# Fitting a nanobody to enterobactin esterase

The starting design was a 113-residue nanobody (VHH), modelled with no reliable placement on its target, enterobactin esterase from Gammaproteobacteria. All structures and outcomes here were computed, and none was measured in an experiment.

Target sequence: MLRTGSEEWWQTLQGPQCRAVDDAIEVTFWWRDPAGDETHSPRRRVWLYITGVTDHHQNARPQSLTRLPGTDAWSWRTTLSPTWRGSYCFIPSRP

Starting nanobody: EVQLVESGGGVVQPGGSLRLSCVASRIDIEYNFIAWYRQTPGNQRDWLATIDFLDHTIYADSVKGRFTVSRDNAKNTVYLQMNSLRPEDTALYYCRDIHYDYWGQGTLVTVSS

This is the structural model for those sequences.
Amino acid sequence: MLRTGSEEWWQTLQGPQCRAVDDAIEVTFWWRDPAGDETHSPRRRVWLYITGVTDHHQNARPQSLTRLPGTDAWSWRTTLSPTWRGSYCFIPSRP
Amino acid sequence: EVQLVESGGGVVQPGGSLRLSCVASRIDIEYNFIAWYRQTPGNQRDWLATIDFLDHTIYADSVKGRFTVSRDNAKNTVYLQMNSLRPEDTALYYCRDIHYDYWGQGTLVTVSS
């Protein structure tokens, strides 16, 4: 089995990972830091925008991913409606 | 609401061993990344180890070879086995769910004679 954050693991990722829970979909977002782990990357935030969840029209605060310590991987998990349709994007910040 | 509860802290002599537990509720650790941290007064929390849902582990250099993370999905629990303890391991130990960014309340470990 592949170690999370290995090159092989990144190559197998095909977007957010989804799992059905009750009457919702649990979604895990992943972003790869091109500068590497926290000892090499100055990045302190990776903002995630999701249609209808972090929508700027709703004056919602932006959500940042969390780095998996010791890796170049950033992630965050939330639940969405099974009927949710939209897009998402990542905005990596500088320090 | 999601909760992580650490336990198993206590007083142990140098060279001793201790096993900490992190029991989760309202989340299923089978699908989560759990990390262990520790904190001494006046300092930031230091990352120690992380375990993924496939039991792959990553350790900070300061604890490699002495600490081992494991989990028991049936008990929704993650463990930190600490061996060859030293006085500098004295700290408040926390577990954290990385994906949901939840922290436990901490359990105190004191290594002294």

Residues are numbered sequentially along each chain, without an antibody numbering scheme. Each mutant was built from and compared with the incumbent, the best design so far, and its changes were carried forward only if it took that place.

## The nanobody's CDR loops

The first mutant combined Ile98Leu and Asp101Met in CDR3, and predicted affinity decreased. Neither it nor the start had a dependable pose, so no contacts explained the cost of reshaping one side chain and removing another's charge.

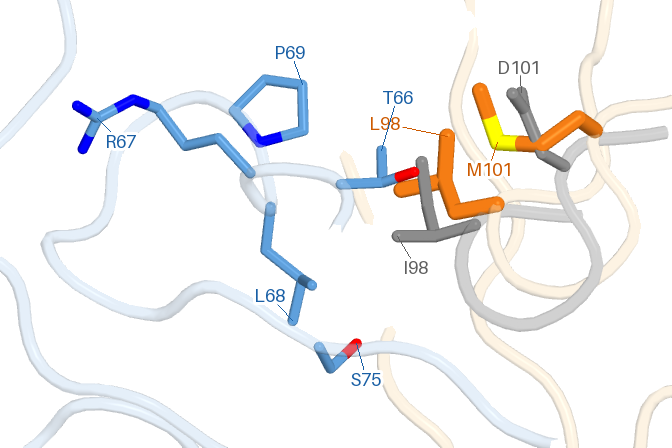
Ile98Leu and Asp101Met with target Thr66 to Pro69 and Ser75, showing old side chains in gray, new ones in orange and target residues in blue. Each close-up shows one of several predicted models, with close polar atoms joined by dashes; only those that persist from model to model count as bonds in the text.

His56Trp in CDR2 with Tyr100Phe in CDR3 also gave a predicted loss. With one ring enlarged and the other stripped of its hydroxyl, the placement remained uncertain.

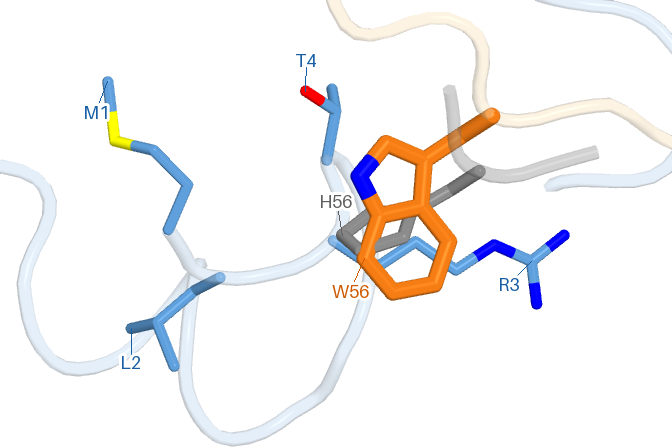
His56Trp with target Met1, Leu2, Arg3 and Thr4.

Ile98Leu, Tyr100Arg and Asp101Arg together were predicted to diminish binding. CDR3 became much more positive, but the nanobody still found no definite site.

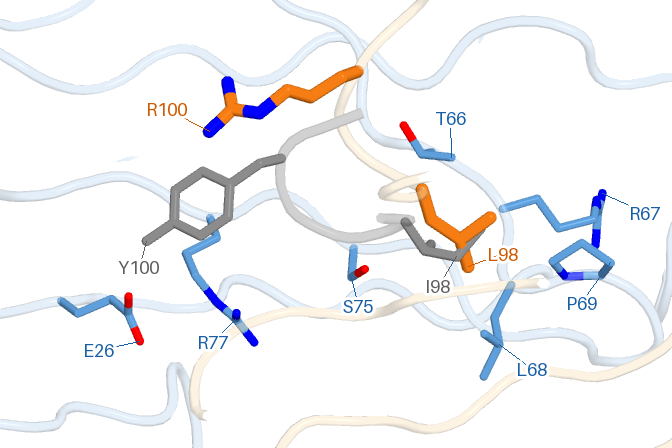
Ile98Leu and Tyr100Arg with target Glu26, Thr66 to Pro69, Ser75 and Arg77.

With Asp52Lys in CDR2 and Tyr100Val in CDR3, the modelled interaction got weaker. This charge reversal and ring removal again left no trustworthy contacts to interpret.

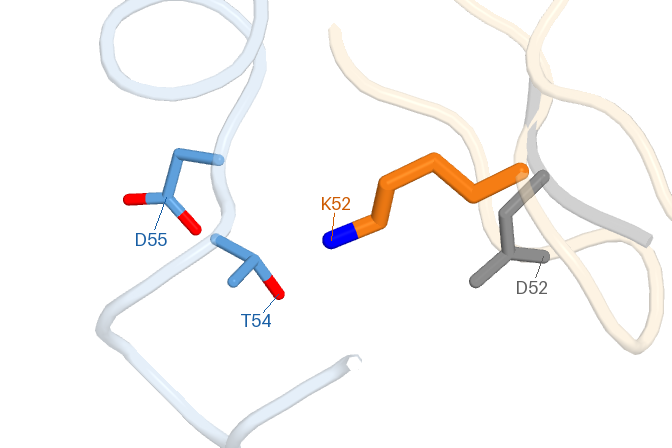
Asp52Lys with target Thr54 and Asp55, the old binder superimposed on the new pose.

Asn32Asp in CDR1, with Asp52Leu and Phe53Val in CDR2, increased predicted affinity and produced the new incumbent. The nanobody now had a well-defined pose. Its Asp32 formed a salt bridge with target Arg77, Leu52 packed against target Leu68, and Val53 grazed target Thr4. An acid facing an arginine and a hydrophobic residue facing a leucine both made chemical sense, although no single change could be credited.

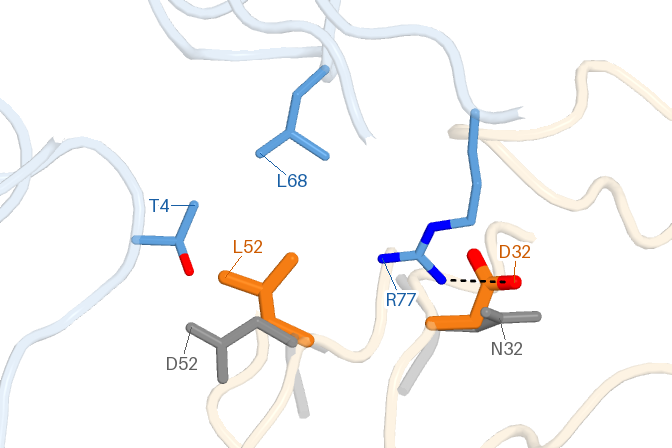
Asn32Asp and Asp52Leu with target Thr4, Leu68 and Arg77.

## The target strands around Arg77

His99Ile with Tyr100Leu caused a large predicted loss, and the pose became unreliable. Binder His99 had rested against target Thr28, Trp30 and Arg77, hydrogen-bonded to Ser75 and paired backbone to backbone with Arg77. Binder Tyr100 had hydrogen-bonded to target Glu26 and lain against Arg77. Aliphatic side chains cannot form hydrogen bonds, which probably mattered on this partly polar surface.

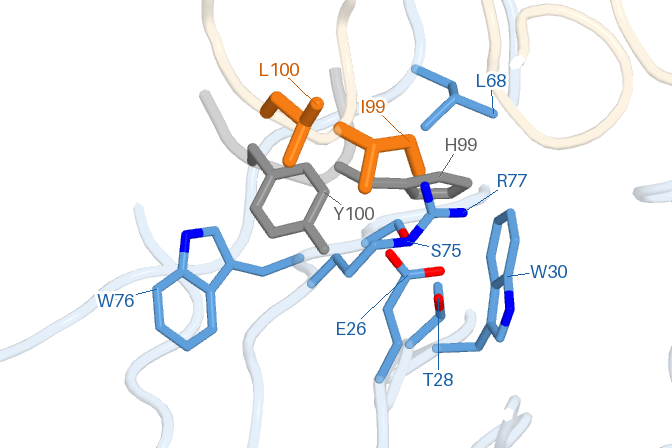
His99Ile and Tyr100Leu with target Glu26, Thr28, Trp30, Leu68 and Ser75 to Arg77.

The modelled interface deteriorated sharply with Asp28Glu, Tyr31Trp and Ile58Trp. Binder Tyr31 had packed against target Arg19 and made a backbone hydrogen bond to Arg77. Binder Asp28 had only brushed target Arg19, as Ile58 had brushed Arg3, Pro69 and Thr71. All three replacements were larger, so crowding may explain why the mutant had no settled placement.

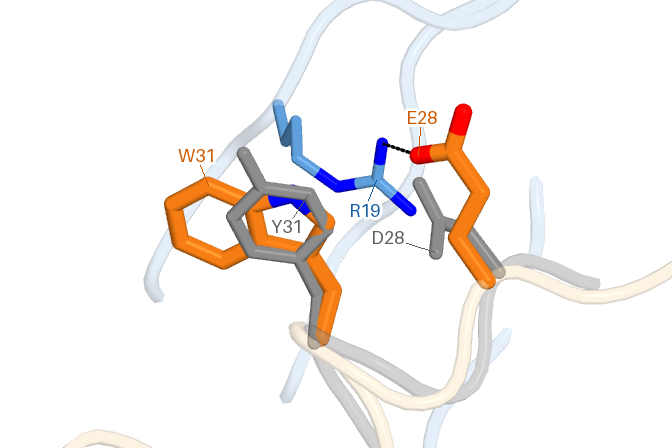
Tyr31Trp and Asp28Glu with target Arg19.

Asp32Glu, His99Ser and Asp101Glu were predicted to diminish binding greatly, leaving the pose uncertain. Glutamate kept the charge at binder position 32, but its extra length may have misaligned the salt bridge to target Arg77. Serine could still hydrogen-bond, yet lacked the histidine ring that had covered target Thr28 and Trp30. Binder Asp101 had merely skimmed target Thr66.

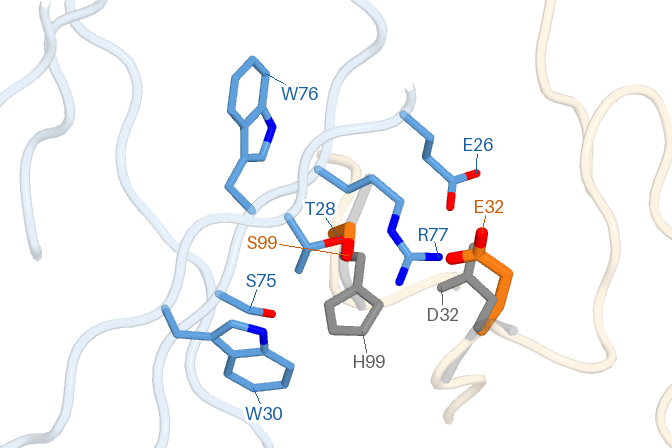
His99Ser and Asp32Glu with target Glu26, Thr28, Trp30 and Ser75 to Arg77, the mutant superimposed on the earlier pose.

## The target loops around Arg3 and Leu68

With His56Pro, Ile58Val and Ile98Tyr, predicted affinity fell steeply and no dependable pose survived. Binder His56 had leaned on target Met1 and Arg3, and Ile98 on target Thr66 and Leu68, while Ile58 had made only glancing contact. Proline may have distorted CDR2, or tyrosine may have been too large for the isoleucine's place.

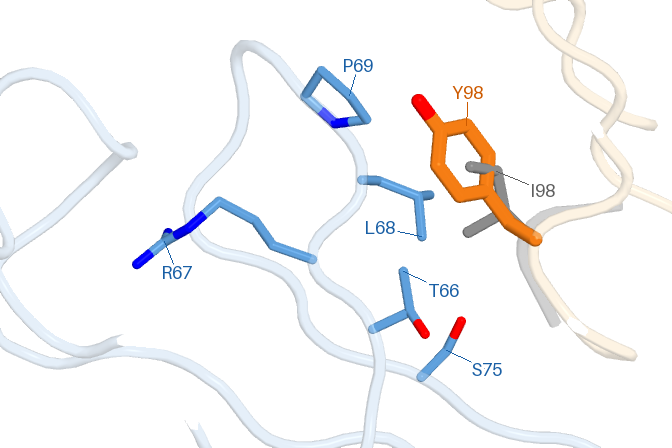
Ile98Tyr with target Thr66 to Pro69 and Ser75.

Phe33Trp with Thr57Ile brought another large predicted loss and an undefined placement. Binder Phe33 had nestled against target Thr4, Trp30 and Leu68, where a double ring may not have fitted. Binder Thr57 had made a backbone hydrogen bond to target Arg3, which isoleucine could in principle have kept.

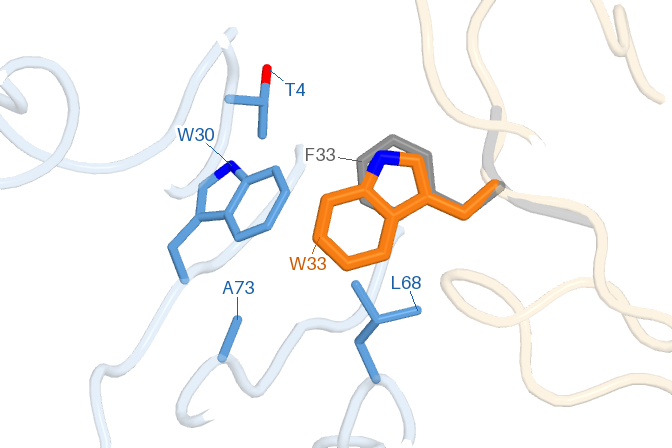
Phe33Trp with target Thr4, Trp30, Leu68 and Ala73.

The conservative pair Leu52Ile and Ile98Val made the modelled interaction weaker. Binder Val98 still packed against target Thr66 and Leu68, but Ile52 lost its predecessor's contact with Leu68 and only grazed Thr4. Framework Trp47 gained contact with target Gly70. Moving the branch point at binder position 52 plausibly spoiled its reach, though the smaller valine could also have contributed.

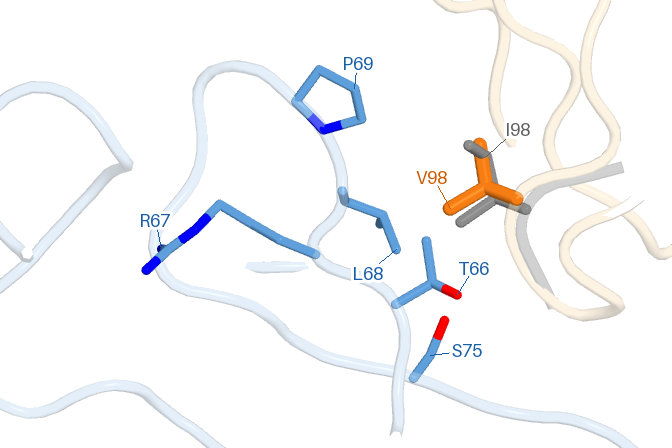
Ile98Val with target Thr66 to Pro69 and Ser75.

Phe33Leu with Leu54Val gave a large predicted gain, and this mutant became the incumbent. Binder Leu33 kept the contact with target Leu68 but gave up Thr4 and Trp30, while Val54 lost the leucine's contact with target Met1. Elsewhere, binder Leu52 gained packing against target Arg3, and His99 gained a hydrogen bond to target Arg77. The smaller side chains may have let their neighbours seat better, although neither change was tested alone.

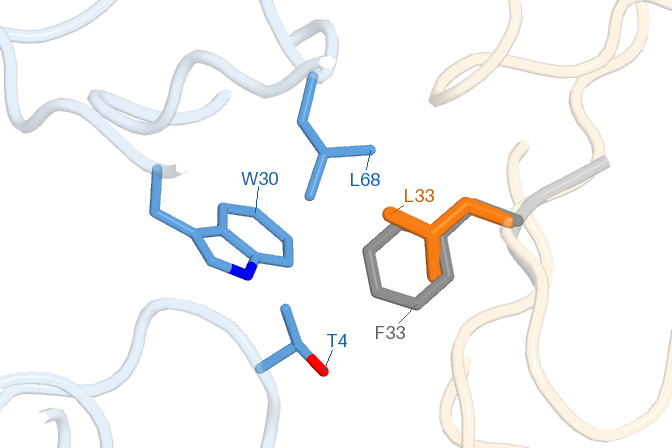
Phe33Leu with target Thr4, Trp30 and Leu68.

Thr50Asp with Arg96His sharply decreased predicted affinity, and the pose lost definition. Binder Thr50 had packed against target Leu68, whereas Arg96 had just reached target Thr66. Burying a carboxylate beside a leucine is costly and was a plausible cause, though losing the arginine could also have unsettled CDR3.

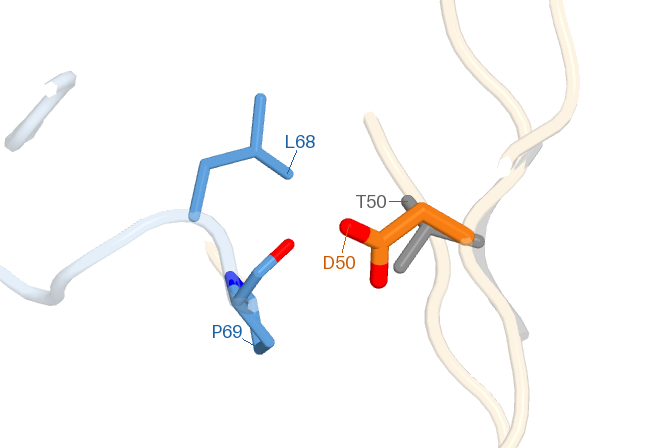
Thr50Asp with target Leu68 and Pro69, the mutant superimposed on the earlier pose.

## The rim of the interface and its neighbours

Tyr31Asn, Tyr100Gly and Asp101Asn were predicted to diminish binding. Binder Asn31 kept the backbone hydrogen bond to target Arg77 but no longer packed against Arg19. Gly100 lost the tyrosine's contacts with target Glu26 and Arg77 and only skimmed Trp76, while binder position 101 stayed in faint contact with target Thr66. The tyrosines therefore seemed useful, although a pose could persist without them.

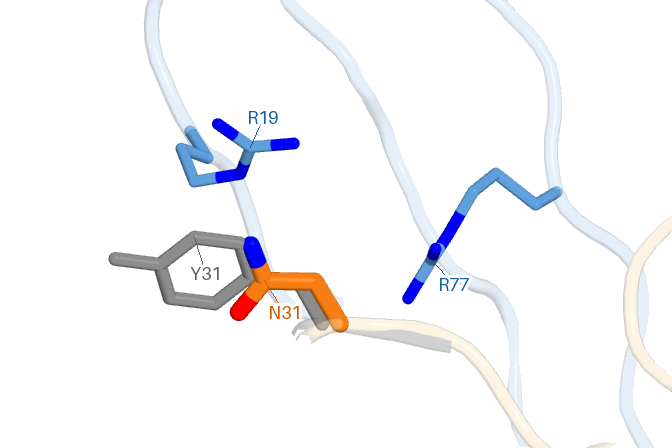
Tyr31Asn with target Arg19 and Arg77.

With Tyr31Arg, Ile58Phe and Ile98Glu, the modelled interface deteriorated severely and the placement became unreliable. In the incumbent, binder Ile58 and Ile98 both packed against target Leu68, so these changes brought bulk and charge to a hydrophobic cluster. Arginine at binder position 31 also risked repelling target Arg19, on which the tyrosine had rested.

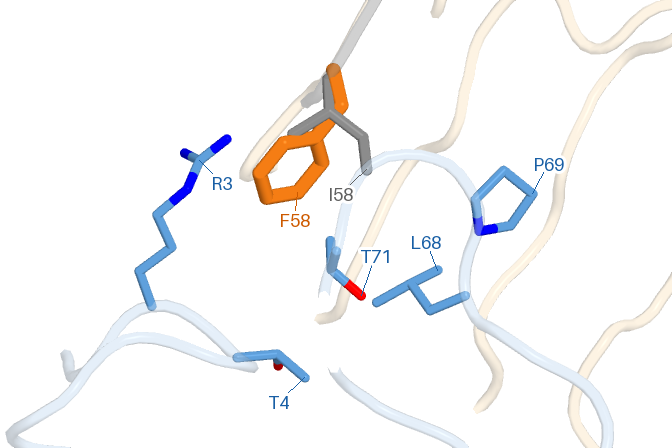
Ile58Phe with target Arg3, Thr4, Leu68, Pro69 and Thr71, the mutant superimposed on the earlier pose.

Leu33Tyr, Thr57Gly and Ile58Leu produced a predicted loss. Binder Tyr33 packed against target Thr4, Trp30 and Leu68 and hydrogen-bonded to Thr4. However, Gly57 lost the backbone bond to target Arg3, and Leu58 moved from target Leu68 to Gly70. Binder Thr50 also left Leu68, while Ile98 picked up target Pro69. The ring's added contacts apparently did not offset the loosening of CDR2.

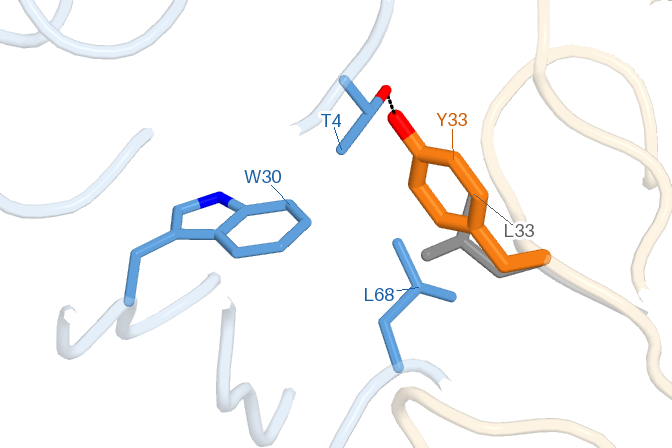
Leu33Tyr with target Thr4, Trp30 and Leu68.

The modelled interaction got much weaker with Val53Ser and Tyr100Leu. Binder Ser53 grazed target Thr4 as the valine had, but Leu100 lost the hydrogen bond to target Glu26 and scarcely reached Arg77. Binder Thr50 and Leu52 came away from target Leu68, and Leu52 from Arg3, while binder Ile58 and Ile98 gained contact with target Gly70 and Pro69, respectively. This wider shift may explain the size of the loss, since the mutant with glycine at position 100 had suffered less.

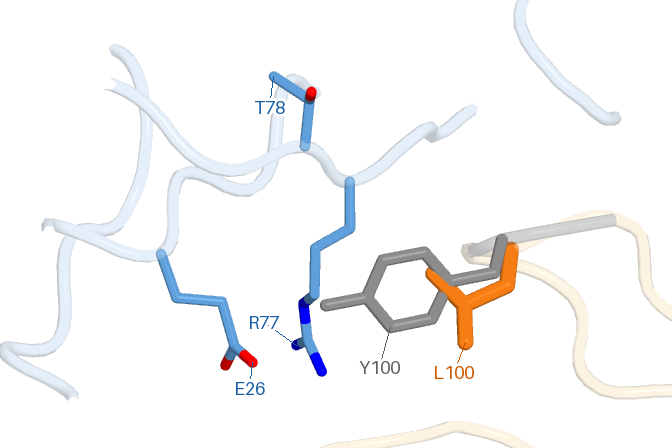
Tyr100Leu with target Glu26, Arg77 and Thr78.

Tyr31Glu, His56Glu and Asp101Pro led to a large predicted loss, with no dependable pose. Binder Tyr31 and His56 had lain against target Arg19 and Arg3, respectively, and the complementary charges did not rescue the mutant. Ring packing may have mattered more than charge, or proline may have bent CDR3 where the aspartate had brushed target Thr66.

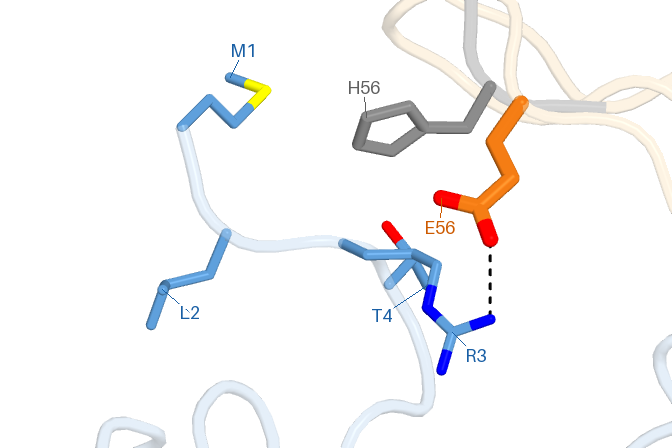
His56Glu with target Met1, Leu2, Arg3 and Thr4.

## What the target wants from a binder

The best design overall carried Asn32Asp, Phe33Leu, Asp52Leu, Phe53Val and Leu54Val. Its modelled interface was well defined, and its predicted binding was far stronger than the start's.

Final nanobody: EVQLVESGGGVVQPGGSLRLSCVASRIDIEYDLIAWYRQTPGNQRDWLATILVVDHTIYADSVKGRFTVSRDNAKNTVYLQMNSLRPEDTALYYCRDIHYDYWGQGTLVTVSS

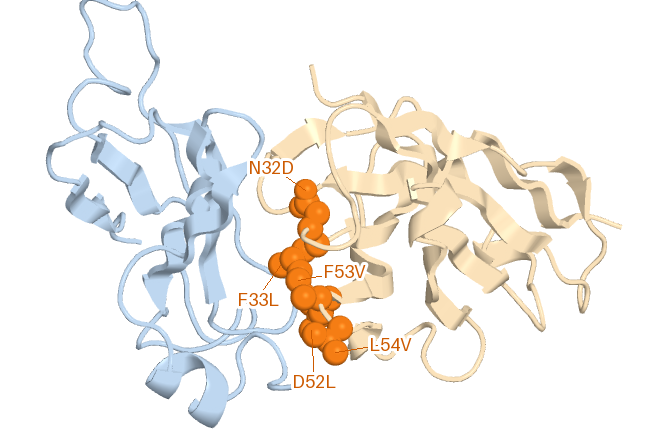
The final complex, with the target in pale blue, the binder in pale orange and side chains that differ from the start as orange spheres.

Around target Arg77, the predictions favored polar contacts supported by rings. Binder Asp32 supplied a short acid for the salt bridge. His99 covered target Thr28 and Trp30 while hydrogen-bonding to Ser75 and Arg77, and binder Tyr31 and Tyr100 reached target Arg19 and Glu26, respectively.

Around target Leu68, they favored uncharged side chains of moderate size: binder Leu33, Thr50, Leu52, Ile58 and Ile98, with framework Trp47 against neighbouring target Pro69. Target Arg3 was held by packing from binder Leu52 and His56 and a backbone hydrogen bond from Thr57.

The predictions argued against adding charge or large rings beside target Leu68, replacing the binder's rings at positions 31, 56, 99 and 100, and putting proline into these loops. Because every mutant combined several changes, these preferences remained inferences about the interface as a whole.